Q: What is the target, and where does the binder sit?

A: It is a bacterial PP2C-type Ser/Thr phosphatase of the Stp1/IreP family. The binder, a nanobody, covers a patch of helices and adjoining loops. Every structure and outcome here is a computed prediction, not a laboratory measurement.

Q: Here is the target: MRFEAAATTDPGLRRPDNEDAYLLDTERGLFCVADGMGGHAAGEVASRLAVEALAREMARPDAGAPLDARLRAAVAAANRAILEAAGRDPTLVGMGTTLTALALATDDRSFTIAHIGDSRAYLYRQGALTQLTADHTWVQQQVDAGLLTPEEARRHPLASMLTRALGISDDPEVDIIHGELEPGDLILLCSDGLTGMVDDAELAAILARDDLPLDGLARELTAAANRNGGMDNITAILIRAEA

And the starting nanobody: QVQLQESGGGLVQAGGSLRLSCAASGNISGIEAMGWYRQAPGKERELVASINNDGDTLYADSVKGRFTISRDNAKNTVYLQMNSLKPEDTAVYYCAAYRPNLFDEERNEFTVKIYWGQGTQVTVSS

Predicted structure:
């Protein structure tokens, strides 16, 4: 099965810098969004290191290893790269990043997602938008425990507080998610600068459009986030399975 | 290691007003938000209002337009102005303070520590 992909990134309207990073590797079927955090542009360093380490590790020859094992190892390498950089430069101490990566198997159909943080992956299939990842945020834990409603969590003053990120501990817990593409499917990987501004109904409406090429859809996502406030860095990757 | 001192509760007739205060003391470094919860008899504790250090606020739908949260950062004190009180507002009101960015080694994740006040009774008579 063949696919096409497009990516967009935009600093938004309120941030001086863009601390998101992404990987778009259609030849290997490897895609990643990383949302960096830390002062003095350390978040930019963390997200870039994560994406670069992921790309390097997934490019290594790996005789027959299962895709999920490969992706876990690549994410572990990304985590080590961040910790080592912070160990060498005191201005980087405390830096970290989210990471949501999707790798296609050699059949170009089966996929594996490695996920940590509050970037997201969605599947748009036959008019329905489904979130594939679960947010690693404190407010999501409160929702799961029945202590906040989803609406209260979205608006909570601590809504951006992550429970997991790369670059913080030696052995972060990473979610692995498996799935299979069907013809016409659309996958969205994105940072919270998109989902904080654009709700699922509006996301689905944009993704349903058939009057734009894929890169036009990606730009419409950033335009929508900016129209709704542009409060954070906005990054999106769209992957469309060909019919 | 954070102490929350509440004041301002009491008995009031429906339609009246009360102002709650909560002062934070002790090791307050790293407190990034404060708020108010309430617990009526036989019900779960629920969020009423919260405010972070930048002044962003959240209100429960049941109190929007009637309650106002504010903060004096110099005094580390949060206020809840409660107007147009209803019998349904009768509850014990708890001050909360949030310290985010704590690493929990057992869970291998970051968490937010919530410090709670002792609670102050608000009773609204019909």
């Amino acid at each position: 099965m063949r696919f096409e992909a497009a990516a967009t990134t935009d600093p938004g309207l309120r941030r001086p810098d863009n601390e998101d990073a992404y990987l778009l590797d259609t030849e290997r079927g490897l895609f990643c969004v990383a949302d960096g955090m830390g002062g003095h542009a350390a978040g930019e360093v963390a997200s870039r290191l994560a994406v670069e380490a992921l790309a390097r590790e997934m490019a290594r020859p790996d005789a027959g290893a299962p895709l999920d094992a490969r992706l876990r190892a690549a994410v572990a390498a990304a985590n080590r790269a961040i910790l080592e950089a912070a160990g060498r430069d005191p201005t980087l101490v405390g830096m970290g990043t989210t990471l949501t990566a999707l790798a296609l198997a050699t059949d170009d159909r089966s996929f594996t997602i490695a996920h940590i943080g509050d970037s997201r992956a969605y599947l748009y299939r036959q008019g329905a938008l489904t979130q594939l990842t679960a947010d690693h945020t404190w407010v999501q834990q409160q929702v799961d425990a029945g202590l906040l409603t989803p609406e209260e969590a979205r608006r909570h003053p601590l809504a951006s507080m992550l429970t997991r990120a790369l670059g913080i501990s030696d052995d972060p817990e990473v979610d692995i998610i498996h799935g299979e593409l069907e013809p016409g499917d659309l996958i969205l990987l994105c940072s919270d600068g998109l989902t904080g501004m654009v709700d699922d109904a509006e996301l689905a409406a944009i993704l349903a459009r058939d009057d734009l090429p894929l890169d036009g859809l990606a730009r419409e996502l950033t335009a929508a986030a900016n129209r709704n406030g542009g409060m954070d860095n906005i990054t999106a990757i769209l992957i469309r399975a060909e019919a | 290691q954070v102490q929350l001192q509440e004041s301002g509760g009491g008995l009031v007739q429906a339609g009246g007003s009360l102002r709650l205060s909560c002062a934070a003391s002790g090791n307050i470094s790293g407190i990034e938000a404060m708020g108010w919860y309430r617990q009526a008899p036989g019900k779960e504790r629920e969020l009423v209002a919260s405010i972070n250090n930048d002044g962003d606020t959240l209100y429960a739908d049941s109190v929007k337009g009637r309650f106002t949260i504010s903060r004096d950062n110099a005094k580390n004190t949060v206020y809840l102005q409660m107007n147009s009180l209803k019998p349904e507002d009768t509850a014990v009101y708890y001050c909360a303070a949030y310290r985010p960015n704590l690493f929990d080694e057992e869970r291998n994740e970051f968490t937010v520590k919530i410090y709670w006040g002792q609670g102050t009774q608000v009773t609204v008579s019909s």

Numbering each chain sequentially, with no antibody scheme, what touches what?

A: The binder's CDR2 lies against the target's Arg155, His156 and Pro157. Its CDR3 reaches from helical Trp138 and Gln141 across loop residues between His156 and Asp171. This design is the current lead until a mutant beats it.

Q: Does Ser50 to His help or harm predicted binding?

A: It harms it. Ser50, in CDR2, rests on the target's Pro157. Histidine keeps that contact and also packs against and hydrogen-bonds to the target's His156. The added contacts do not explain the decline, though the ring may be a tight fit.

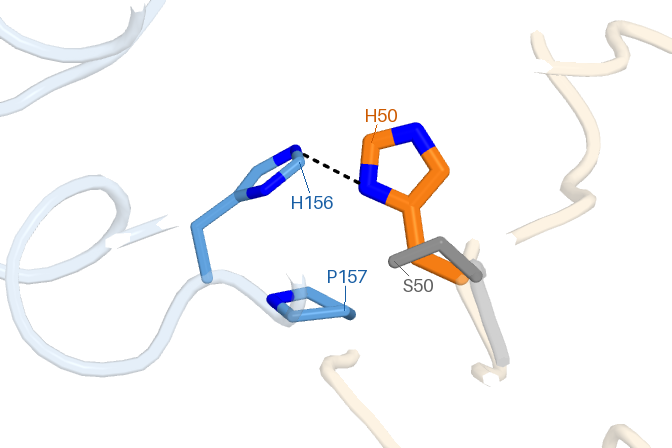
Ser50 to His beside the target's His156 and Pro157, with the old side chain gray, the new one orange and target residues blue. Here and below, any dashes link polar atoms that lie close in one sampled model; only those that persist from model to model count as bonds in the text.

Q: Does Asn52 to Leu improve predicted affinity?

A: No, it drops sharply. Both side chains touch the target's Pro157 from CDR2, but in the mutant the binder's Ala33 loses the target's Leu158. A branched hydrocarbon may sit less comfortably here than the polar amide.

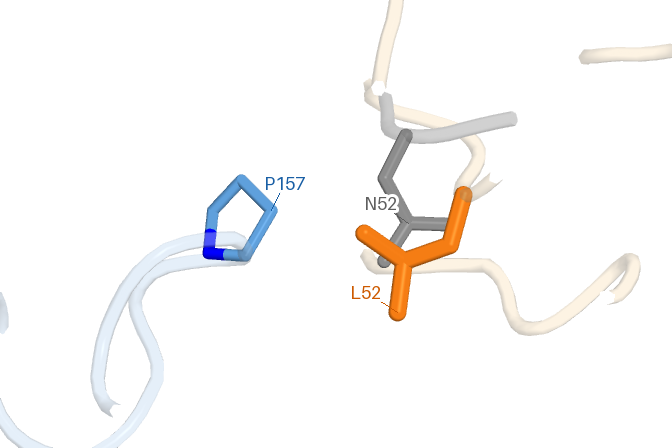
Asn52 to Leu beside the target's Pro157.

Q: Is the modelled effect of Asn52 to Ile, Phe103 to Asn and Glu109 to Ser positive, negative or null?

A: Strongly negative. In the current lead, Asn52 touches the target's Pro157. In CDR3, Phe103 rests on Ser169, while Glu109 hydrogen-bonds to Gln141, touches Thr163 and forms a salt bridge with Arg164. Shorter side chains might fall short of these partners, but the mutant cannot be placed reliably, and no single substitution can be blamed.

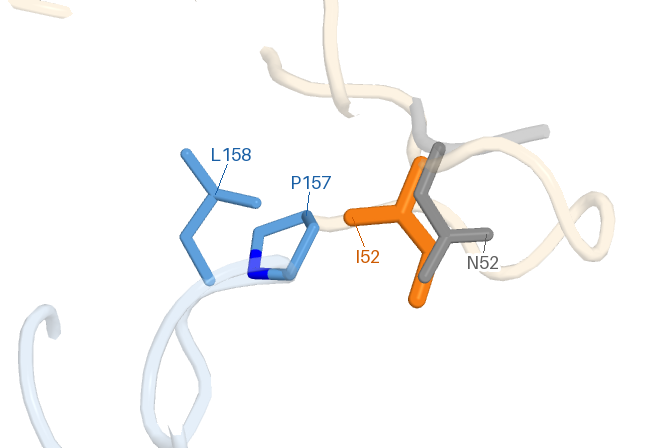
Asn52 to Ile, laid onto the earlier design's pose, near the target's Pro157 and Leu158.

Q: Is the mutant with Leu58 to Tyr, Tyr98 to Phe and Phe110 to Glu predicted to bind more strongly?

A: No, it appears far weaker. Leu58, in CDR2, lies along the target's Arg155, His156 and Pro157. In CDR3, Tyr98 meets Trp138, His156 and Leu158, and Phe110 meets Thr163 and Ile168. A charge beside hydrophobic Ile168 could be costly, but with three substitutions and no dependable pose, that is conjecture.

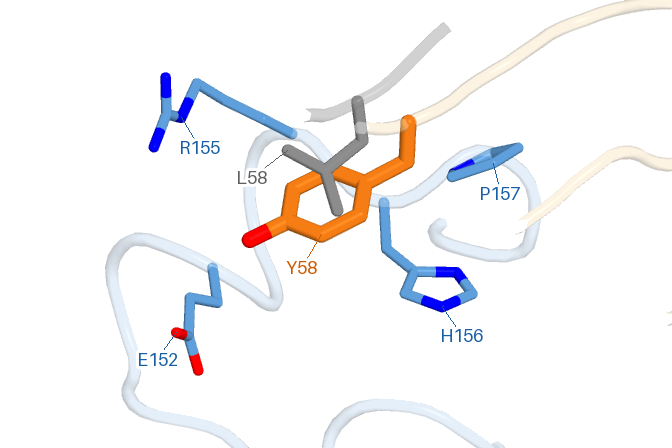
Leu58 to Tyr near the target's Glu152, Arg155, His156 and Pro157.

Q: How does Val112 to Ile affect the modelled bound state?

A: It destabilises it. Val112, in CDR3, nestles against the target's Trp138 and Leu158. Isoleucine keeps Trp138 but trades Leu158 for Met161, suggesting that even one extra carbon alters the fit.

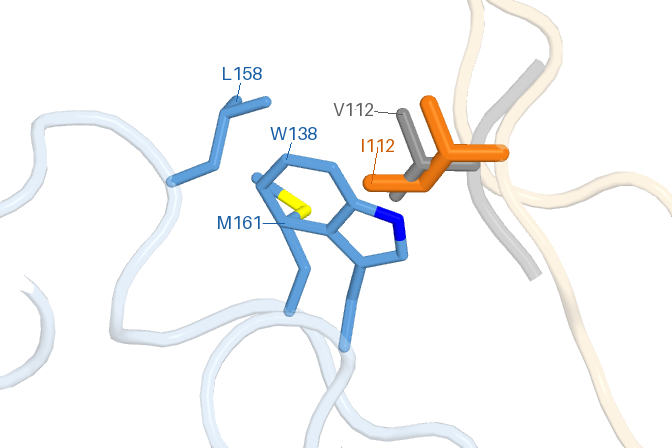
Val112 to Ile among the target's Trp138, Leu158 and Met161.

Q: Is it true that Phe103 to Tyr, Glu109 to Gln and Phe110 to Leu together weaken predicted binding?

A: No, they strengthen it, and this mutant becomes the current lead. Tyr103 keeps the target's Ser169 and adds Ile168. Gln109 gives up the Arg164 salt bridge but retains the Gln141 hydrogen bond and Thr163 contact. Leu110, like phenylalanine, lies against Thr163 and Ile168 and pairs backbone to backbone with Thr163. The salt bridge seems dispensable in this combination, though the credit cannot be divided.

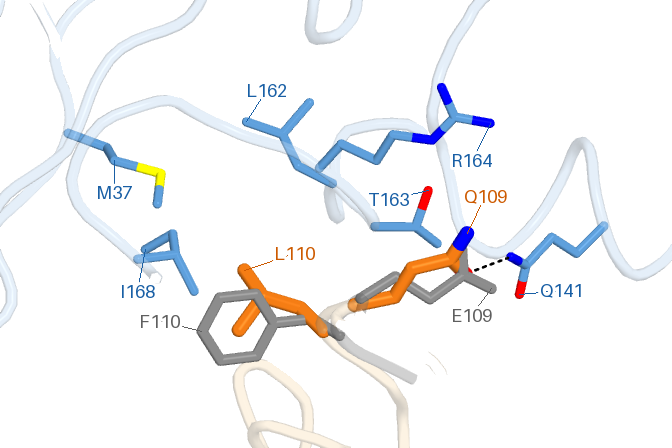
Phe110 to Leu and Glu109 to Gln near the target's Gln141, Thr163, Arg164 and Ile168.

Q: Does Val112 to Met help or harm the predicted interaction?

A: It harms it. In the current lead, valine touches only the target's Trp138. Methionine reaches Leu158 too, but the binder's Tyr98 loses Trp138. As with isoleucine, a larger side chain gains one contact at the expense of another, so space may be limited.

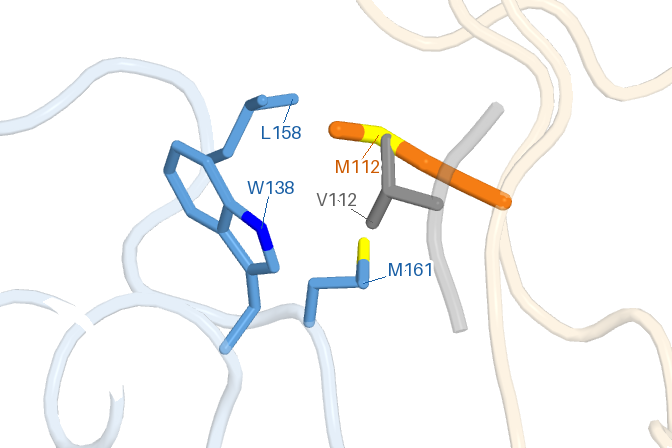
Val112 to Met among the target's Trp138, Leu158 and Met161.

Q: Is affinity expected to improve with Thr57 to His?

A: Yes, the prediction improves, and His57 joins the current lead. This CDR2 threonine only grazes the target's Arg155. Histidine brushes both Arg155 and Pro157, while the binder's Leu58 comes off Pro157. Such faint contacts offer no clear explanation.

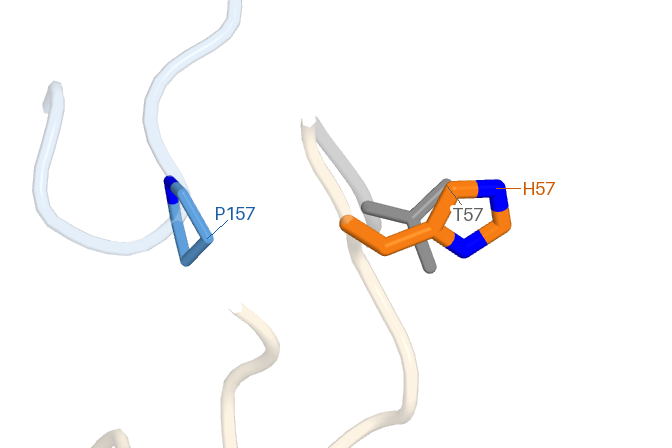
Thr57 to His near the target's Pro157.

Q: Is the computed effect of Tyr98 to His positive, negative or null?

A: About null, so tyrosine stays. Histidine loses the target's His156 but still lies against Trp138 and Leu158. A smaller aromatic ring apparently covers that hydrophobic pair well enough.

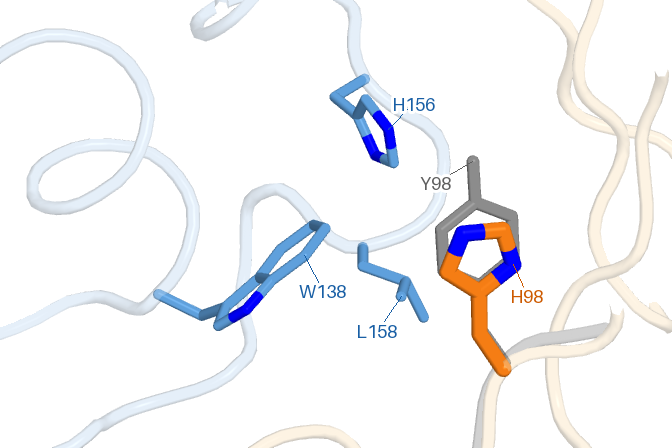
Tyr98 to His beside the target's Trp138, His156 and Leu158.

Q: Is the Leu58 to Asn mutant predicted to bind more strongly?

A: Yes, far more strongly, making it the current lead. Leucine at this stage touches the target's Glu152 and His156. Asparagine instead rests on Arg155 and hydrogen-bonds to its backbone. The pose shifts: the binder's framework Leu47 gains packing and a backbone hydrogen bond with Glu152, its Ala33 moves from Leu158 to Pro157, and its Asn52 lets go of Pro157. A compact amide probably suits this polar helix end and lets the framework settle against it.

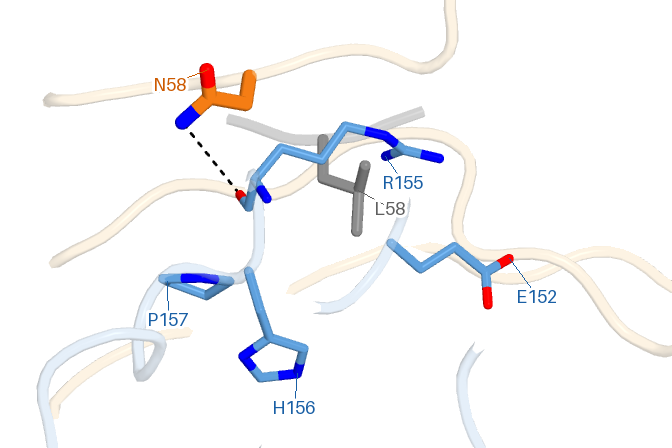
Leu58 to Asn beside the target's Glu152, Arg155, His156 and Pro157.

Q: What do Tyr59 to Leu, Tyr98 to Ala and Val112 to Ile do to the modelled bound state?

A: They greatly destabilise it. Tyr59, in CDR2, skims the target's Arg155, whereas leucine makes no lasting contact. Tyr98 packs against Trp138, His156 and Leu158 and now hydrogen-bonds to His156; alanine merely grazes Leu158. Ile112 keeps Trp138 and Met161 but loses Leu158. The pose moves, and although the binder's Asp54 finds a salt bridge with the target's Arg15, Leu47 leaves Glu152. Losing the ring is a plausible cause, but is not isolated here.

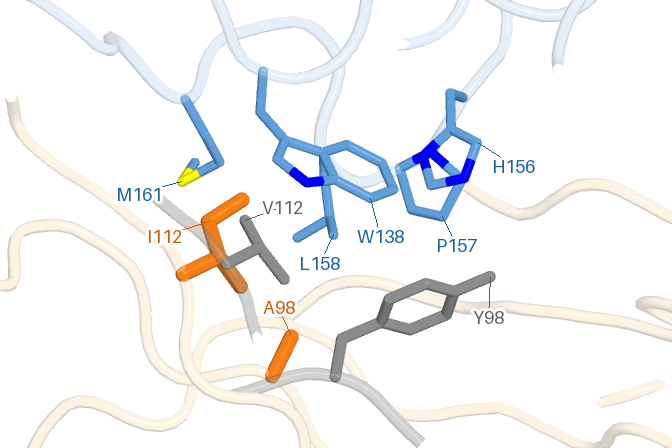
Val112 to Ile and Tyr98 to Ala near the target's Trp138, His156, Pro157, Leu158 and Met161.

Q: Is it true that Tyr98 to Ser is predicted to bind more poorly than the current lead?

A: Yes, much more poorly. Serine gives up the target's Trp138 and His156 and scarcely reaches Leu158. The binder's Leu47 loses its backbone hydrogen bonds to Glu152 and Arg155, and a salt bridge from its Asp61 to Arg155 does not compensate. Given that histidine is tolerated in an earlier lead, ring packing probably matters more than simply having a hydroxyl.

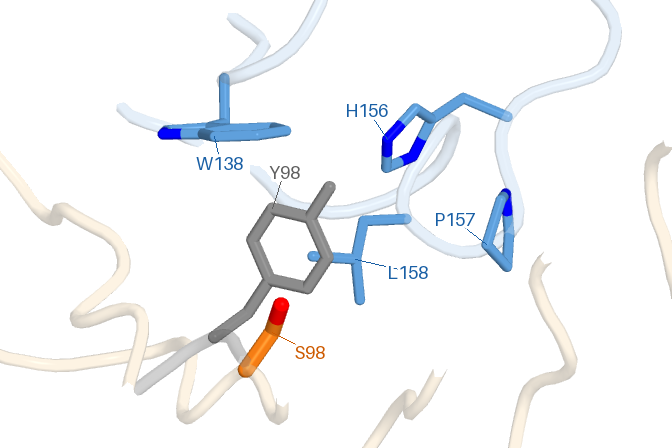
Tyr98 to Ser near the target's Trp138, His156, Pro157 and Leu158.

Q: Do Ser29 to Phe, Asn58 to Phe and Leu110 to Phe help or harm predicted binding?

A: They harm it badly. Position 29, in CDR1, has no persistent target contact either way, and Phe110 makes the same contacts as leucine. Phe58 touches the target's Glu152, Arg155 and Pro157 but cannot make asparagine's hydrogen bond, and Leu47 again loses Glu152. That points toward position 58 without proving it.

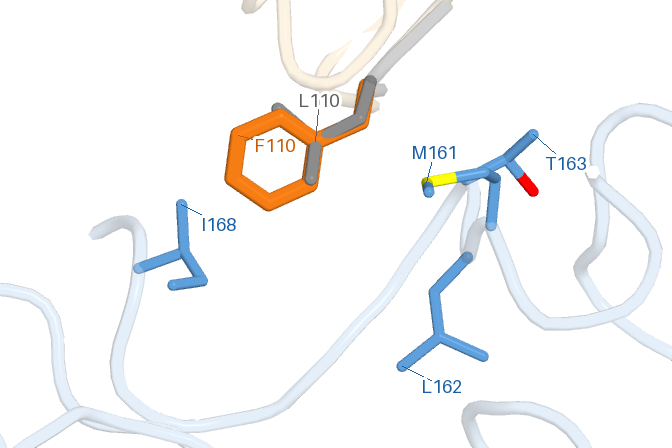
Leu110 to Phe near the target's Met161, Leu162, Thr163 and Ile168.

Q: Do Asn108 to Lys, Gln109 to Glu and Thr111 to Trp, all in CDR3, improve predicted affinity?

A: No, it falls steeply. Asn108 hydrogen-bonds to the target's Ser169 and the backbone of Asp171; lysine exchanges these for a salt bridge with Asp171 and contact with Glu173. Glu109 keeps Gln141 and Thr163 and restores the Arg164 salt bridge. Thr111 brushes Trp138 and Met161, while tryptophan finds no stable partner. Exposed charge pairs may not repay the lost hydrogen bonds, though any of the three substitutions could be responsible.

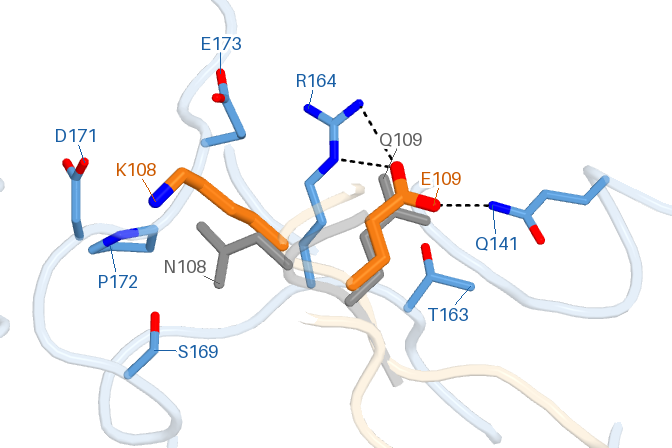
Gln109 to Glu and Asn108 to Lys near the target's Gln141, Thr163, Arg164, Ser169, Asp171 and Glu173.

Q: Which design is best overall?

A: The one combining His57, Asn58, Tyr103, Gln109 and Leu110. It has a confidently modelled interface and is predicted to bind far better than the start.

Its sequence is: QVQLQESGGGLVQAGGSLRLSCAASGNISGIEAMGWYRQAPGKERELVASINNDGDHNYADSVKGRFTISRDNAKNTVYLQMNSLKPEDTAVYYCAAYRPNLYDEERNQLTVKIYWGQGTQVTVSS

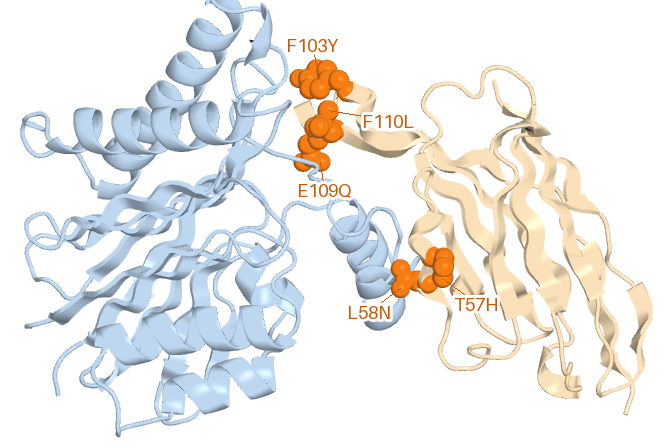
The final complex, with the target pale blue, the binder pale orange and side chains that differ from the start as orange spheres.

Q: What does this target want from a binder?

A: The predictions favor an aromatic ring at binder position 98 and a compact valine at 112, covering the target's Trp138 and Leu158 with support from Pro100 and Ile114. They favor asparagine at 58, bonded to the target's Arg155 backbone, with framework Leu47 against Glu152 and histidine at 57.

Along the target's Thr163 to Asp171 loop, they favor Tyr103, hydrogen-bonding amides at 108 and 109, and hydrophobic Leu110 with its backbone paired to Thr163, although those positions are tested only in combinations.

They argue against a small side chain at 98, a larger one at 112, histidine at 50, leucine at 52 and, less certainly, aromatics at 58. Added salt bridges do not rescue any mutant here, and the models seem to reward close fit and backbone hydrogen bonds more.